Q: The target is a SnoaL-like domain-containing protein from Pseudomonadota: MNSSSKELYTEQIRTYLAALERGDVGAICALFTPDAQIFSPFLGWMKPAPFFAKVNAASGKSTITPIDICVSATGAPRATGYFIYDWGLKDGSAVRFECVDVFEFDENAIIERMIIVYDTYPIRSTVGDKYA

The starting antibody Fv is: VH: QVQLVQSGAEVKKPGSSVKVSCKASGYTFTDYSISWVRQAPGQGLEWIGGIKLRYGTINYNAKFQGRVTITVDKSTTTAYMELSSLRSEDTAVYFCARSGLGYHSPPGQVWGQGTTVTVSS VL: DIQMTQSPSSLSASVGDRVTITCKASQSIYIALAWYQQKPGKAPKFLIYAARLLASGVPDRFSGSGSGTDFTLTISSLQPEDFATYFCQQSRGTSRTFGQGTKLEIK

Co-folded model of the target and the binder:
Amino acid sequence: MNSSSKELYTEQIRTYLAALERGDVGAICALFTPDAQIFSPFLGWMKPAPFFAKVNAASGKSTITPIDICVSATGAPRATGYFIYDWGLKDGSAVRFECVDVFEFDENAIIERMIIVYDTYPIRSTVGDKYA
Amino acid sequence: QVQLVQSGAEVKKPGSSVKVSCKASGYTFTDYSISWVRQAPGQGLEWIGGIKLRYGTINYNAKFQGRVTITVDKSTTTAYMELSSLRSEDTAVYFCARSGLGYHSPPGQVWGQGTTVTVSS
Amino acid sequence: DIQMTQSPSSLSASVGDRVTITCKASQSIYIALAWYQQKPGKAPKFLIYAARLLASGVPDRFSGSGSGTDFTLTISSLQPEDFATYFCQQSRGTSRTFGQGTKLEIK
């Protein structure tokens, strides 16, 4: 059975969100090229391994509620995951925010770029130094 | 229609340089990568390098580092590969290929027609 | 660099045969594996990406499988137009490496 590239992008994003929810850094990083670039509003540009190590170190229990996955209207190798992140922190505090991750894929549908988009204003005071 | 059209055949002397062009059309040039691949007579495929246009990053096969330069002209949607200090073993057909996966056009790669470069005295 | 080793280097088969070509990576490449078909005098033709997905216009007698280090291209019922040389290519990370090729000849 053959699948289109947009179906594979959707599968990769669902796999990413599930792995992110359970904190499985190995499973997450397998979806990225080693030299991929991730933009985080708080951390700037980082490669996957150091980025997700920081996320894991800061995290307690989290819940991801997927809302939708959208593909590029222009047919570019780009898709988005839109979800609610109930991010539990190690200190027992938690934050809830809506997030859109923008994914760009290589020729084999491996993630080579991710831009994390969310409104930082509601969470700035709670989270600002949790990555220090 | 997605097309990659390469410059014509070249005959070069050892020690000189060659610059092969690859004109792209029919898609958003900056959303995909361009790779350069060569094939010597009777031999397999050898990756030379590529440019990821979305990010402006260039990667070369270490075998060619120092002798190859990949450039683009975004205004003409044209990629270039220049190989210097030519030797007889650089005699090959040089291909450009669009890399990356879009679903609006055929997924995967589209290849240029190839450019024969012959290095002889 | 990640080395790609194909087996066999050449083979002969008859129309209608099931043909299997393998490709082994020197380290894990996850699913970052493509297959190409090349006929003499032509540019390579993109067959399979992400180890298992058919490129546009490729007949469904072609299939790919594998993940990690061991990959297989299968032609379920060989046709006369499938006479060609087949290459795998890895794309994990910043470099690309082709296997040495498998020449498929029709008996």
């Amino acid at each position: 059975m053959n699948s289109s590239s947009k179906e594979l992008y959707t599968e990769q994003i669902r796999t990413y969100l599930a792995a992110l929810e359970r904190g499985d850094v190995g499973a997450i990083c397998a979806l990225f090229t080693p030299d991929a670039q991730i933009f985080s509003p708080f951390l700037g540009w980082m490669k996957p391994a150091p980025f997700f190590a920081k996320v894991n170190a800061a995290s307690g229990k989290s819940t991801i509620t997927p809302i939708d996955i959208c593909v590029s209207a222009t047919g570019a190798p780009r898709a988005t995951g839109y979800f609610i992140y109930d991010w539990g922190l190690k200190d027992g505090s938690a934050v809830r925010f809506e997030c859109v991750d923008v994914f760009e894929f290589d020729e084999n549908a491996i993630i080579e770029r991710m831009i994390i988009v969310y409104d930082t204003y509601p969470i700035r005071s709670t989270v600002g130094d949790k990555y220090a | 229609q997605v097309q990659l059209v390469q410059s014509g055949a070249e005959v070069k002397k050892p020690g000189s340089s060659v610059k092969v062009s690859c004109k792209a059309s029919g898609y958003t040039f900056t959303d995909y990568s361009i790779s350069w691949v060569r094939q010597a007579p009777g031999q397999g495929l050898e990756w030379i390098g590529g440019i990821k246009l979305r990010y402006g990053t260039i990667n070369y096969n270490a075998k060619f580092q120092g002798r190859v330069t990949i450039t683009v002209d975004k205004s003409t949607t044209t990629a270039y590969m220049e190989l210097s200090s030519l030797r007889s073993e650089d005699t090959a057909v040089y291909f450009c290929a669009r890399s990356g996966l879009g679903y609006h056009s055929p997924p995967g790669q589209v290849w240029g027609q190839g450019t024969t470069v012959t290095v002889s005295s | 660099d990640i080395q790609m080793t194909q087996s066999p280097s050449s083979l002969s088969a008859s129309v209608g045969d099931r043909v299997t070509i393998t490709c082994k990576a020197s380290q894990s490449i996850y699913i970052a594996l493509a297959w190409y078909q090349q006929k003499p005098g032509k540019a390579p033709k993109f067959l399979i990406y992400a180890a298992r997905l058919l490129a546009s216009g490729v007949p469904d007698r072609f299939s790919g499988s594998g993940s990690g280090t061991d990959f297989t291209l299968t032609i379920s019922s060989l046709q006369p137009e499938d006479f060609a040389t087949y290459f795998c290519q890895q794309s994990r990370g910043t470099s690309r490496t082709f296997g040495q090729g498998t020449k498929l000849e029709i008996k």

A: Every structure and outcome here is a prediction, not an experimental result.

Q: Numbering runs sequentially along each chain; H: and L: mark the antibody's heavy and light chains, and target residues have no prefix. The first design combines H:p.Tyr32Leu, L:p.Ala32Met and L:p.Ser91His. H:Tyr32 grazes Gly75, L:Ala32 grazes Asn108 and Ile110, and L:Ser91 hydrogen-bonds to Asn108. Is predicted binding diminished?

A: Yes, greatly. No reliable pose emerges; larger side chains may crowd Asn108.

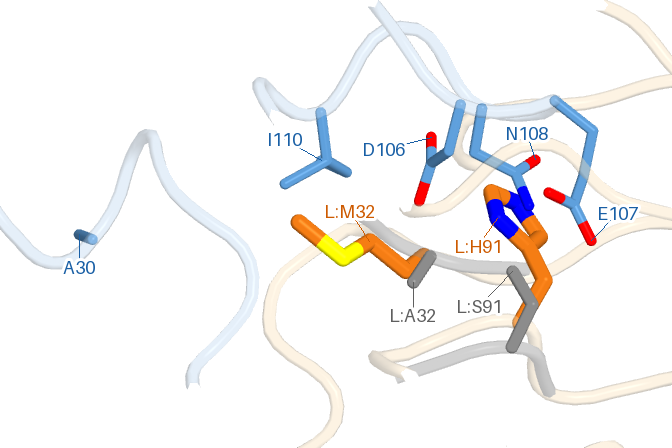
L:p.Ser91His and L:p.Ala32Met on the earlier pose near Asn108 and Ile110, with old side chains gray, new ones orange and target residues blue. Throughout, dashed lines are the polar contacts of just the one model drawn; the discussion ignores those that don't recur across predictions.

Q: H:Leu101 packs against Glu107, Asn108 and Ala109, its backbone bonding to Tyr9. L:Ala50's backbone bonds to Asn108, and L:Arg92 contacts Phe32 and Pro34. Would H:p.Leu101Tyr, L:p.Ala50His and L:p.Arg92Phe give me a better binder?

A: No, a far worse one is predicted. Its placement is uncertain, so contacts cannot explain why.

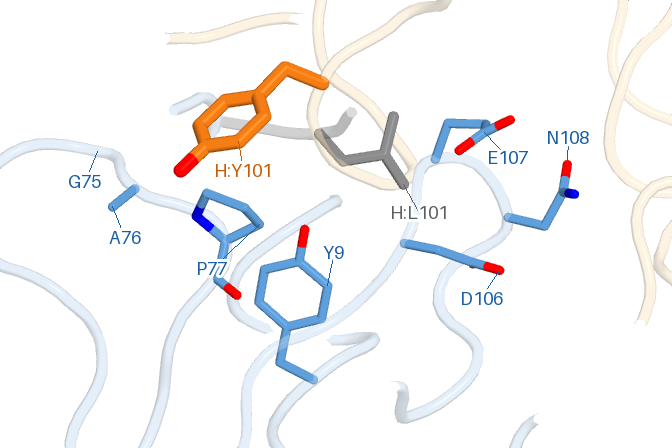
H:p.Leu101Tyr near Tyr9, Pro77 and Glu107.

Q: H:Tyr55 contacts Glu104, Glu112 and Arg113, H:Gly100 brushes Glu107, and H:Tyr103 lies against Lys6, Val71, Ser72 and Gly75. Are H:p.Tyr55Pro, H:p.Gly100Ala and H:p.Tyr103Ala a help or a hindrance?

A: A major predicted hindrance, with no dependable pose. Losing both rings plausibly removes too much packing.

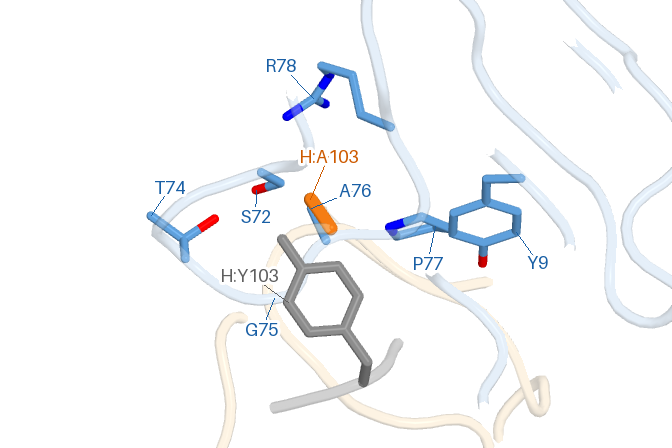
H:p.Tyr103Ala on the earlier pose near Ser72 and Gly75.

Q: Take H:p.Leu53Phe, H:p.Leu101Phe and H:p.His104Ser. H:Leu53 has no lasting contact, H:Leu101 meets Tyr9 and the Glu107 loop, and H:His104 touches Thr74 and Gly75. Would these be expected to raise or lower binding?

A: Raise it, most likely, making this the baseline. The pose shifts: H:Phe101 rests on Pro77 and Glu107, while H:Phe53 and H:Ser104 lack steady partners. H:Gly100's backbone bonds to Glu107 and L:Tyr30 to Gln12, though H:Tyr103 leaves Lys6 and Val71. Aromatic rings pack well on proline, which may contribute.

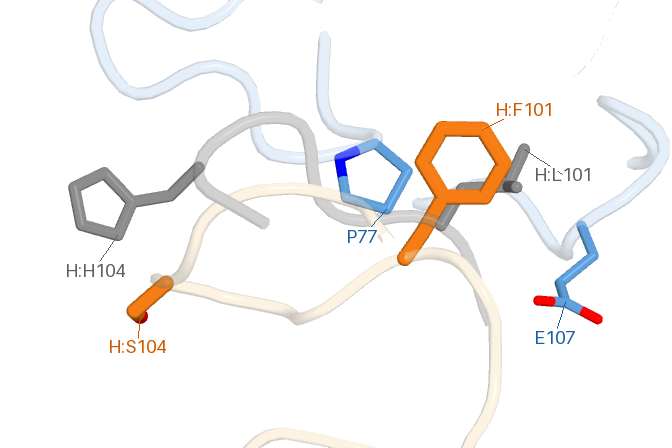
H:p.Leu101Phe and H:p.His104Ser with Pro77 and Glu107, the old binder overlaid on the new pose.

Q: H:Gly100 now bonds to Glu107, and framework residue L:Tyr49 to Ser5. Is a design with H:p.Gly100Ala and L:p.Tyr49Ser stronger than the baseline?

A: Yes, it is predicted stronger and becomes the baseline. H:Ala100 keeps the backbone bond, and L:Ser49 hydrogen-bonds to Glu107's backbone. A short hydroxyl side chain may suit that loop, though neither change is isolated.

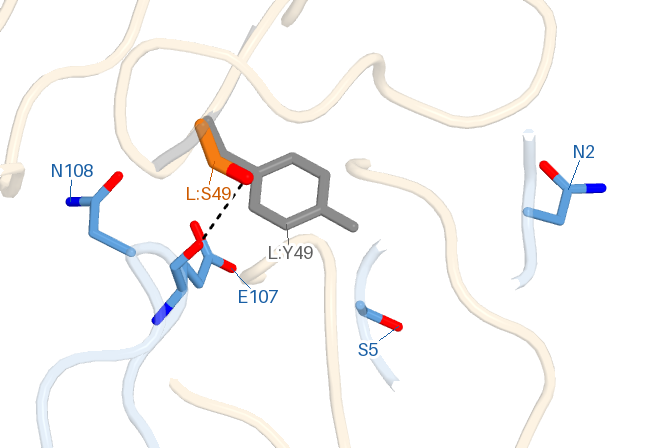
L:p.Tyr49Ser near Ser5 and Glu107.

Q: H:Ala100 and L:Ser49 hold Glu107, and L:Ser91 holds Asn108. Is binding diminished by H:p.Ala100Arg, L:p.Ser49Asn and L:p.Ser91Leu?

A: Yes, sharply, in the prediction. L:Asn49 retains its bond, but H:Arg100 finds no stable partner and L:Leu91 merely packs against Asn108. Lost hydrogen bonds to this loop are a likely cost.

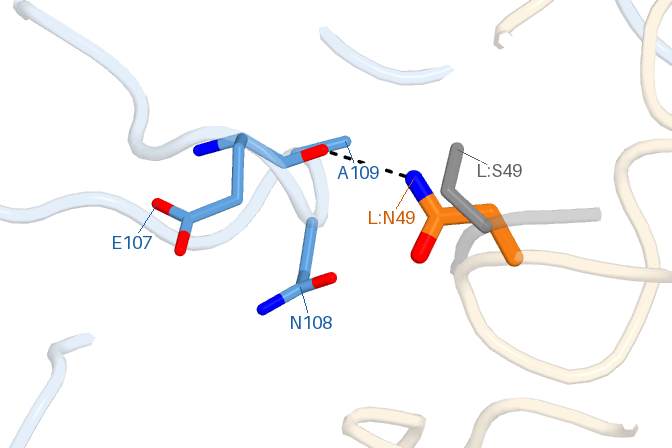
L:p.Ser49Asn beside Glu107 and Asn108.

Q: H:Tyr55 hydrogen-bonds to Glu104 and Glu112 and leans on Arg113. L:Gly93 skims Pro34, and L:Arg96 now lacks a steady contact. Would ordering H:p.Tyr55Leu, L:p.Gly93Asn and L:p.Arg96Lys give me a better binder?

A: Yes, a better predicted binder, and the new baseline. H:Leu55 nestles among Asp35, Gln37, Glu112 and Arg113, its backbone bonding to Gln37. Asp35 loses L:Thr94 but gains a salt bridge from H:Lys52 and a hydrogen bond from H:Thr57. The light-chain replacements add no contacts, so perhaps the smaller leucine lets its loop settle against Asp35.

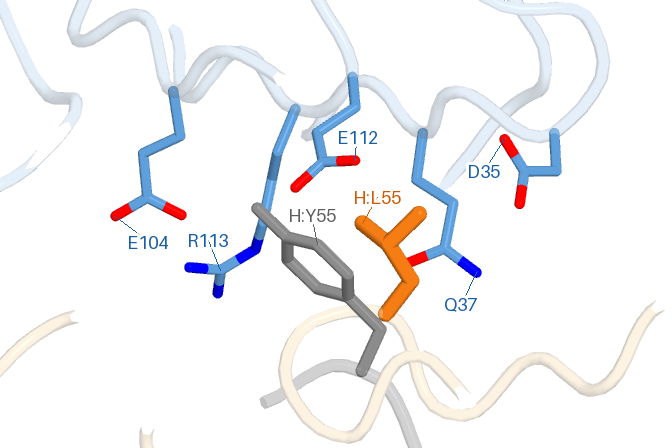
H:p.Tyr55Leu among Asp35, Gln37, Glu112 and Arg113.

Q: L:Leu33 scarcely reaches Asn108, and L:Leu54 has no consistent partner. Would L:p.Leu33Gly and L:p.Leu54Tyr raise or lower expected binding?

A: Lower it, most likely. L:Tyr54 packs against Asn2 and L:Arg52 gains bonds to Ser3, so the contacts do not explain the drop. Glycine might loosen its own loop.

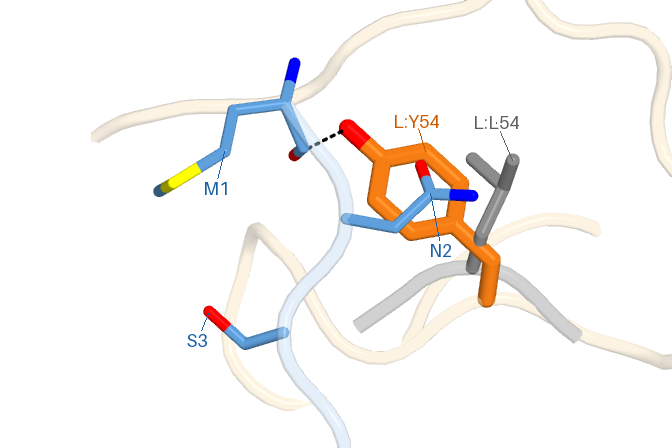
L:p.Leu54Tyr beside Met1, Asn2 and Ser3.

Q: H:Arg54 pairs with Glu104 near the positive Arg78 and Arg113, H:Leu55 sits by Asp35 and Gln37, and L:Tyr30 contacts Gln12, Leu31 and Ile110. Do H:p.Arg54Glu, H:p.Leu55Trp and L:p.Tyr30Asn make a stronger binder?

A: No, much weaker as modelled. H:Glu54 pairs with Arg78 but approaches the negative Glu104, H:Trp55 leaves Asp35 and Gln37, and L:Asn30 hardly reaches the target. Repulsion and lost packing may both matter.

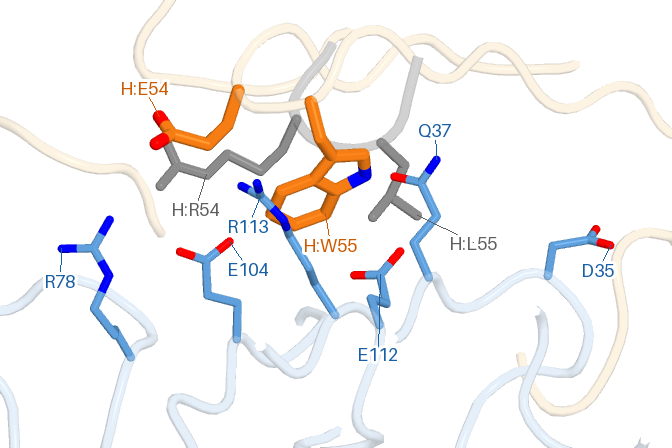
H:p.Leu55Trp and H:p.Arg54Glu near Arg78, Glu104 and Glu112.

Q: Consider H:p.Leu55Asp, H:p.Asn59Lys and L:p.Ala50Ser. H:Leu55's partners include Asp35 and Glu112, H:Asn59 bonds to Asp35, and L:Ala50 to Asn108. Is predicted binding diminished?

A: Yes, severely. H:Lys59 forms a salt bridge with Asp35 and L:Ser50 adds bonds to the Asn108 and Ala109 backbone, but H:Asp55 disengages, and H:Lys52 and H:Thr57 lose Asp35. This acidic patch probably repels aspartate.

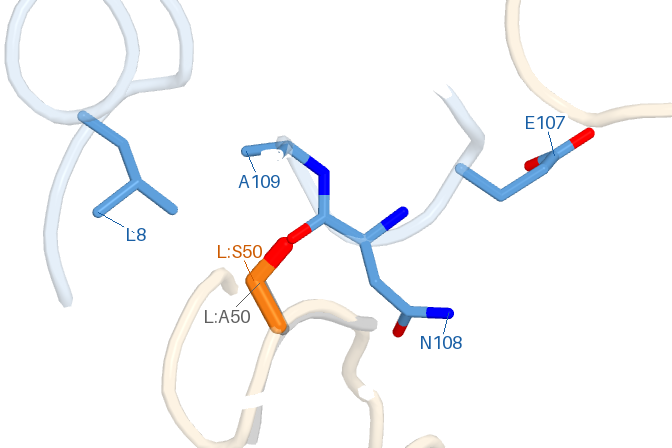
L:p.Ala50Ser beside Asn108 and Ala109.

Q: H:Gly102 brushes Ala76 and Pro77, H:Tyr103 covers those plus Arg78 and Glu104, and L:Ser49 bonds to Glu107. What is your verdict on H:p.Gly102Glu, H:p.Tyr103Glu and L:p.Ser49Tyr?

A: A predicted hindrance. H:Glu102 only grazes Ser5, H:Glu103 meets just Gly75, and L:Tyr49 trades Glu107 for Ser5. Giving up the ring's packing and the loop bond may be responsible.

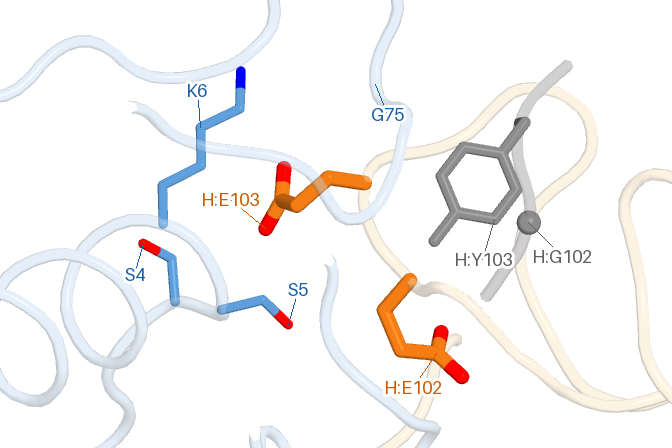
H:p.Tyr103Glu and H:p.Gly102Glu near Ser5 and Gly75, the old binder overlaid on the new pose.

Q: H:Leu55 occupies the Asp35 patch, L:Tyr30 covers Gln12, Leu31 and Ile110, and L:Ala50 abuts Asn108. Would H:p.Leu55Val, L:p.Tyr30Leu and L:p.Ala50Leu be expected to raise or lower binding?

A: Lower it greatly, most likely. No trustworthy pose results, leaving the cause unclear; hydrophobicity alone seems insufficient.

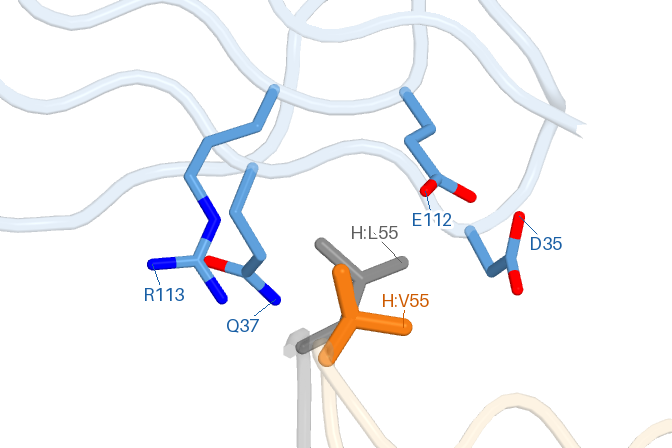
H:p.Leu55Val near Asp35, Gln37 and Glu112.

Q: H:Gly102 skims Ala76 and Pro77, H:Tyr103 packs there, and L:Ser91 bonds to Asn108. Is a design with H:p.Gly102Tyr, H:p.Tyr103Leu and L:p.Ser91Ile stronger?

A: No, computed binding is far weaker. H:Tyr102 takes over Ala76 and Pro77, but H:Leu103 makes only glancing contact and H:Phe101 loses its packing. L:Ile91 touches Asn108 without a hydrogen bond. The relocated ring apparently cannot offset these losses.

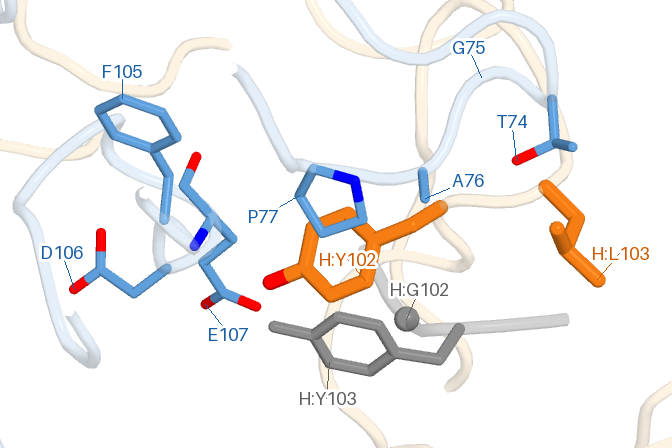
H:p.Tyr103Leu and H:p.Gly102Tyr near Ala76 and Pro77, the old binder overlaid on the new pose.

Q: H:Lys52 forms salt bridges with Asp35 and Glu112, and H:Arg54 with Glu104, while L:Asn93 grazes Pro34. Is binding diminished by H:p.Lys52Asn, H:p.Arg54Leu and L:p.Asn93Phe?

A: Yes, a steep fall is predicted, without a credible pose. Removing the positive charges facing those acids is a plausible cause.

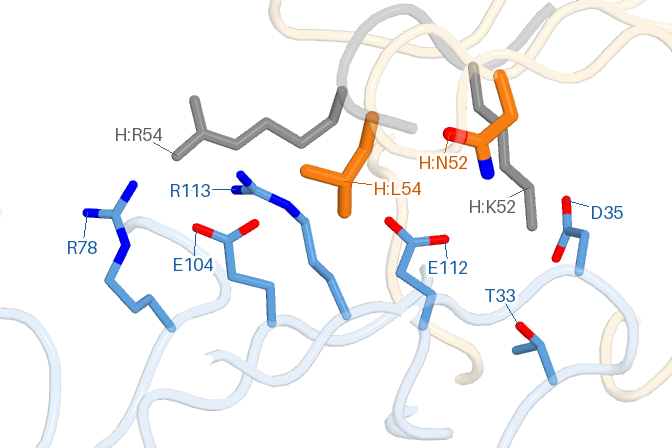
H:p.Arg54Leu and H:p.Lys52Asn on the earlier pose near Asp35, Glu104 and Glu112.

Q: H:Ala100 bonds to Glu107, L:Arg52 pairs with Glu11, and L:Arg92 bonds to Ala30's backbone. Would H:p.Ala100Pro, L:p.Arg52Ser and L:p.Arg92Ser give me a better binder?

A: No, it is predicted to be roughly equivalent, so the baseline stays. H:Pro100 packs against Glu107, L:Ser52 hydrogen-bonds to Ser3, and L:Ser92 brushes Pro34. New contacts may balance those lost.

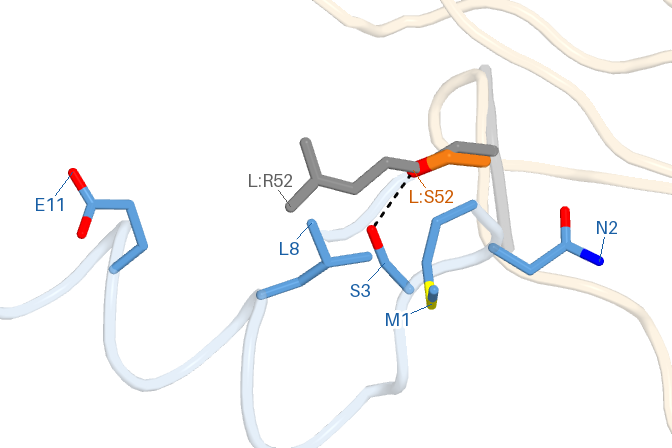
L:p.Arg52Ser near Ser3 and Glu11.

Q: Which design is best overall?

A: The one carrying H:p.Leu53Phe, H:p.Tyr55Leu, H:p.Gly100Ala, H:p.Leu101Phe, H:p.His104Ser, L:p.Tyr49Ser, L:p.Gly93Asn and L:p.Arg96Lys. Its interface is confidently modelled, and its predicted binding far exceeds the starting design's: VH: QVQLVQSGAEVKKPGSSVKVSCKASGYTFTDYSISWVRQAPGQGLEWIGGIKFRLGTINYNAKFQGRVTITVDKSTTTAYMELSSLRSEDTAVYFCARSAFGYSSPPGQVWGQGTTVTVSS VL: DIQMTQSPSSLSASVGDRVTITCKASQSIYIALAWYQQKPGKAPKFLISAARLLASGVPDRFSGSGSGTDFTLTISSLQPEDFATYFCQQSRNTSKTFGQGTKLEIK

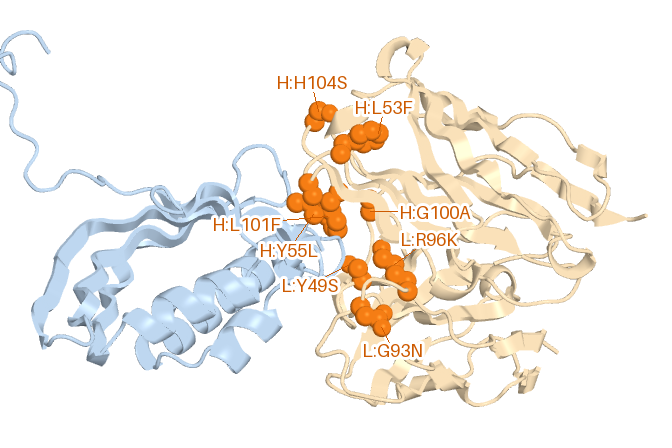
The final complex, with the target pale blue, the binder pale orange and changed side chains as orange spheres.

Q: What does this target want from a binder?

A: The predictions favor positive H:Lys52 and H:Arg54 facing Asp35, Glu104 and Glu112, with medium-sized, nonpolar H:Leu55 alongside and polar H:Thr57 and H:Asn59 bonding to Asp35. They favor aromatic H:Phe101 and H:Tyr103 around Pro77, and L:Tyr30 over Gln12, Leu31 and Ile110. At Glu107 and Asn108, they prefer small residues that hydrogen-bond through backbone or hydroxyl: H:Ala100, L:Ser49, L:Ala50 and L:Ser91.

They argue against bulk around Asn108, acids facing the acidic patch and removal of those aromatic rings. Because the changes come in groups, each preference remains an inference.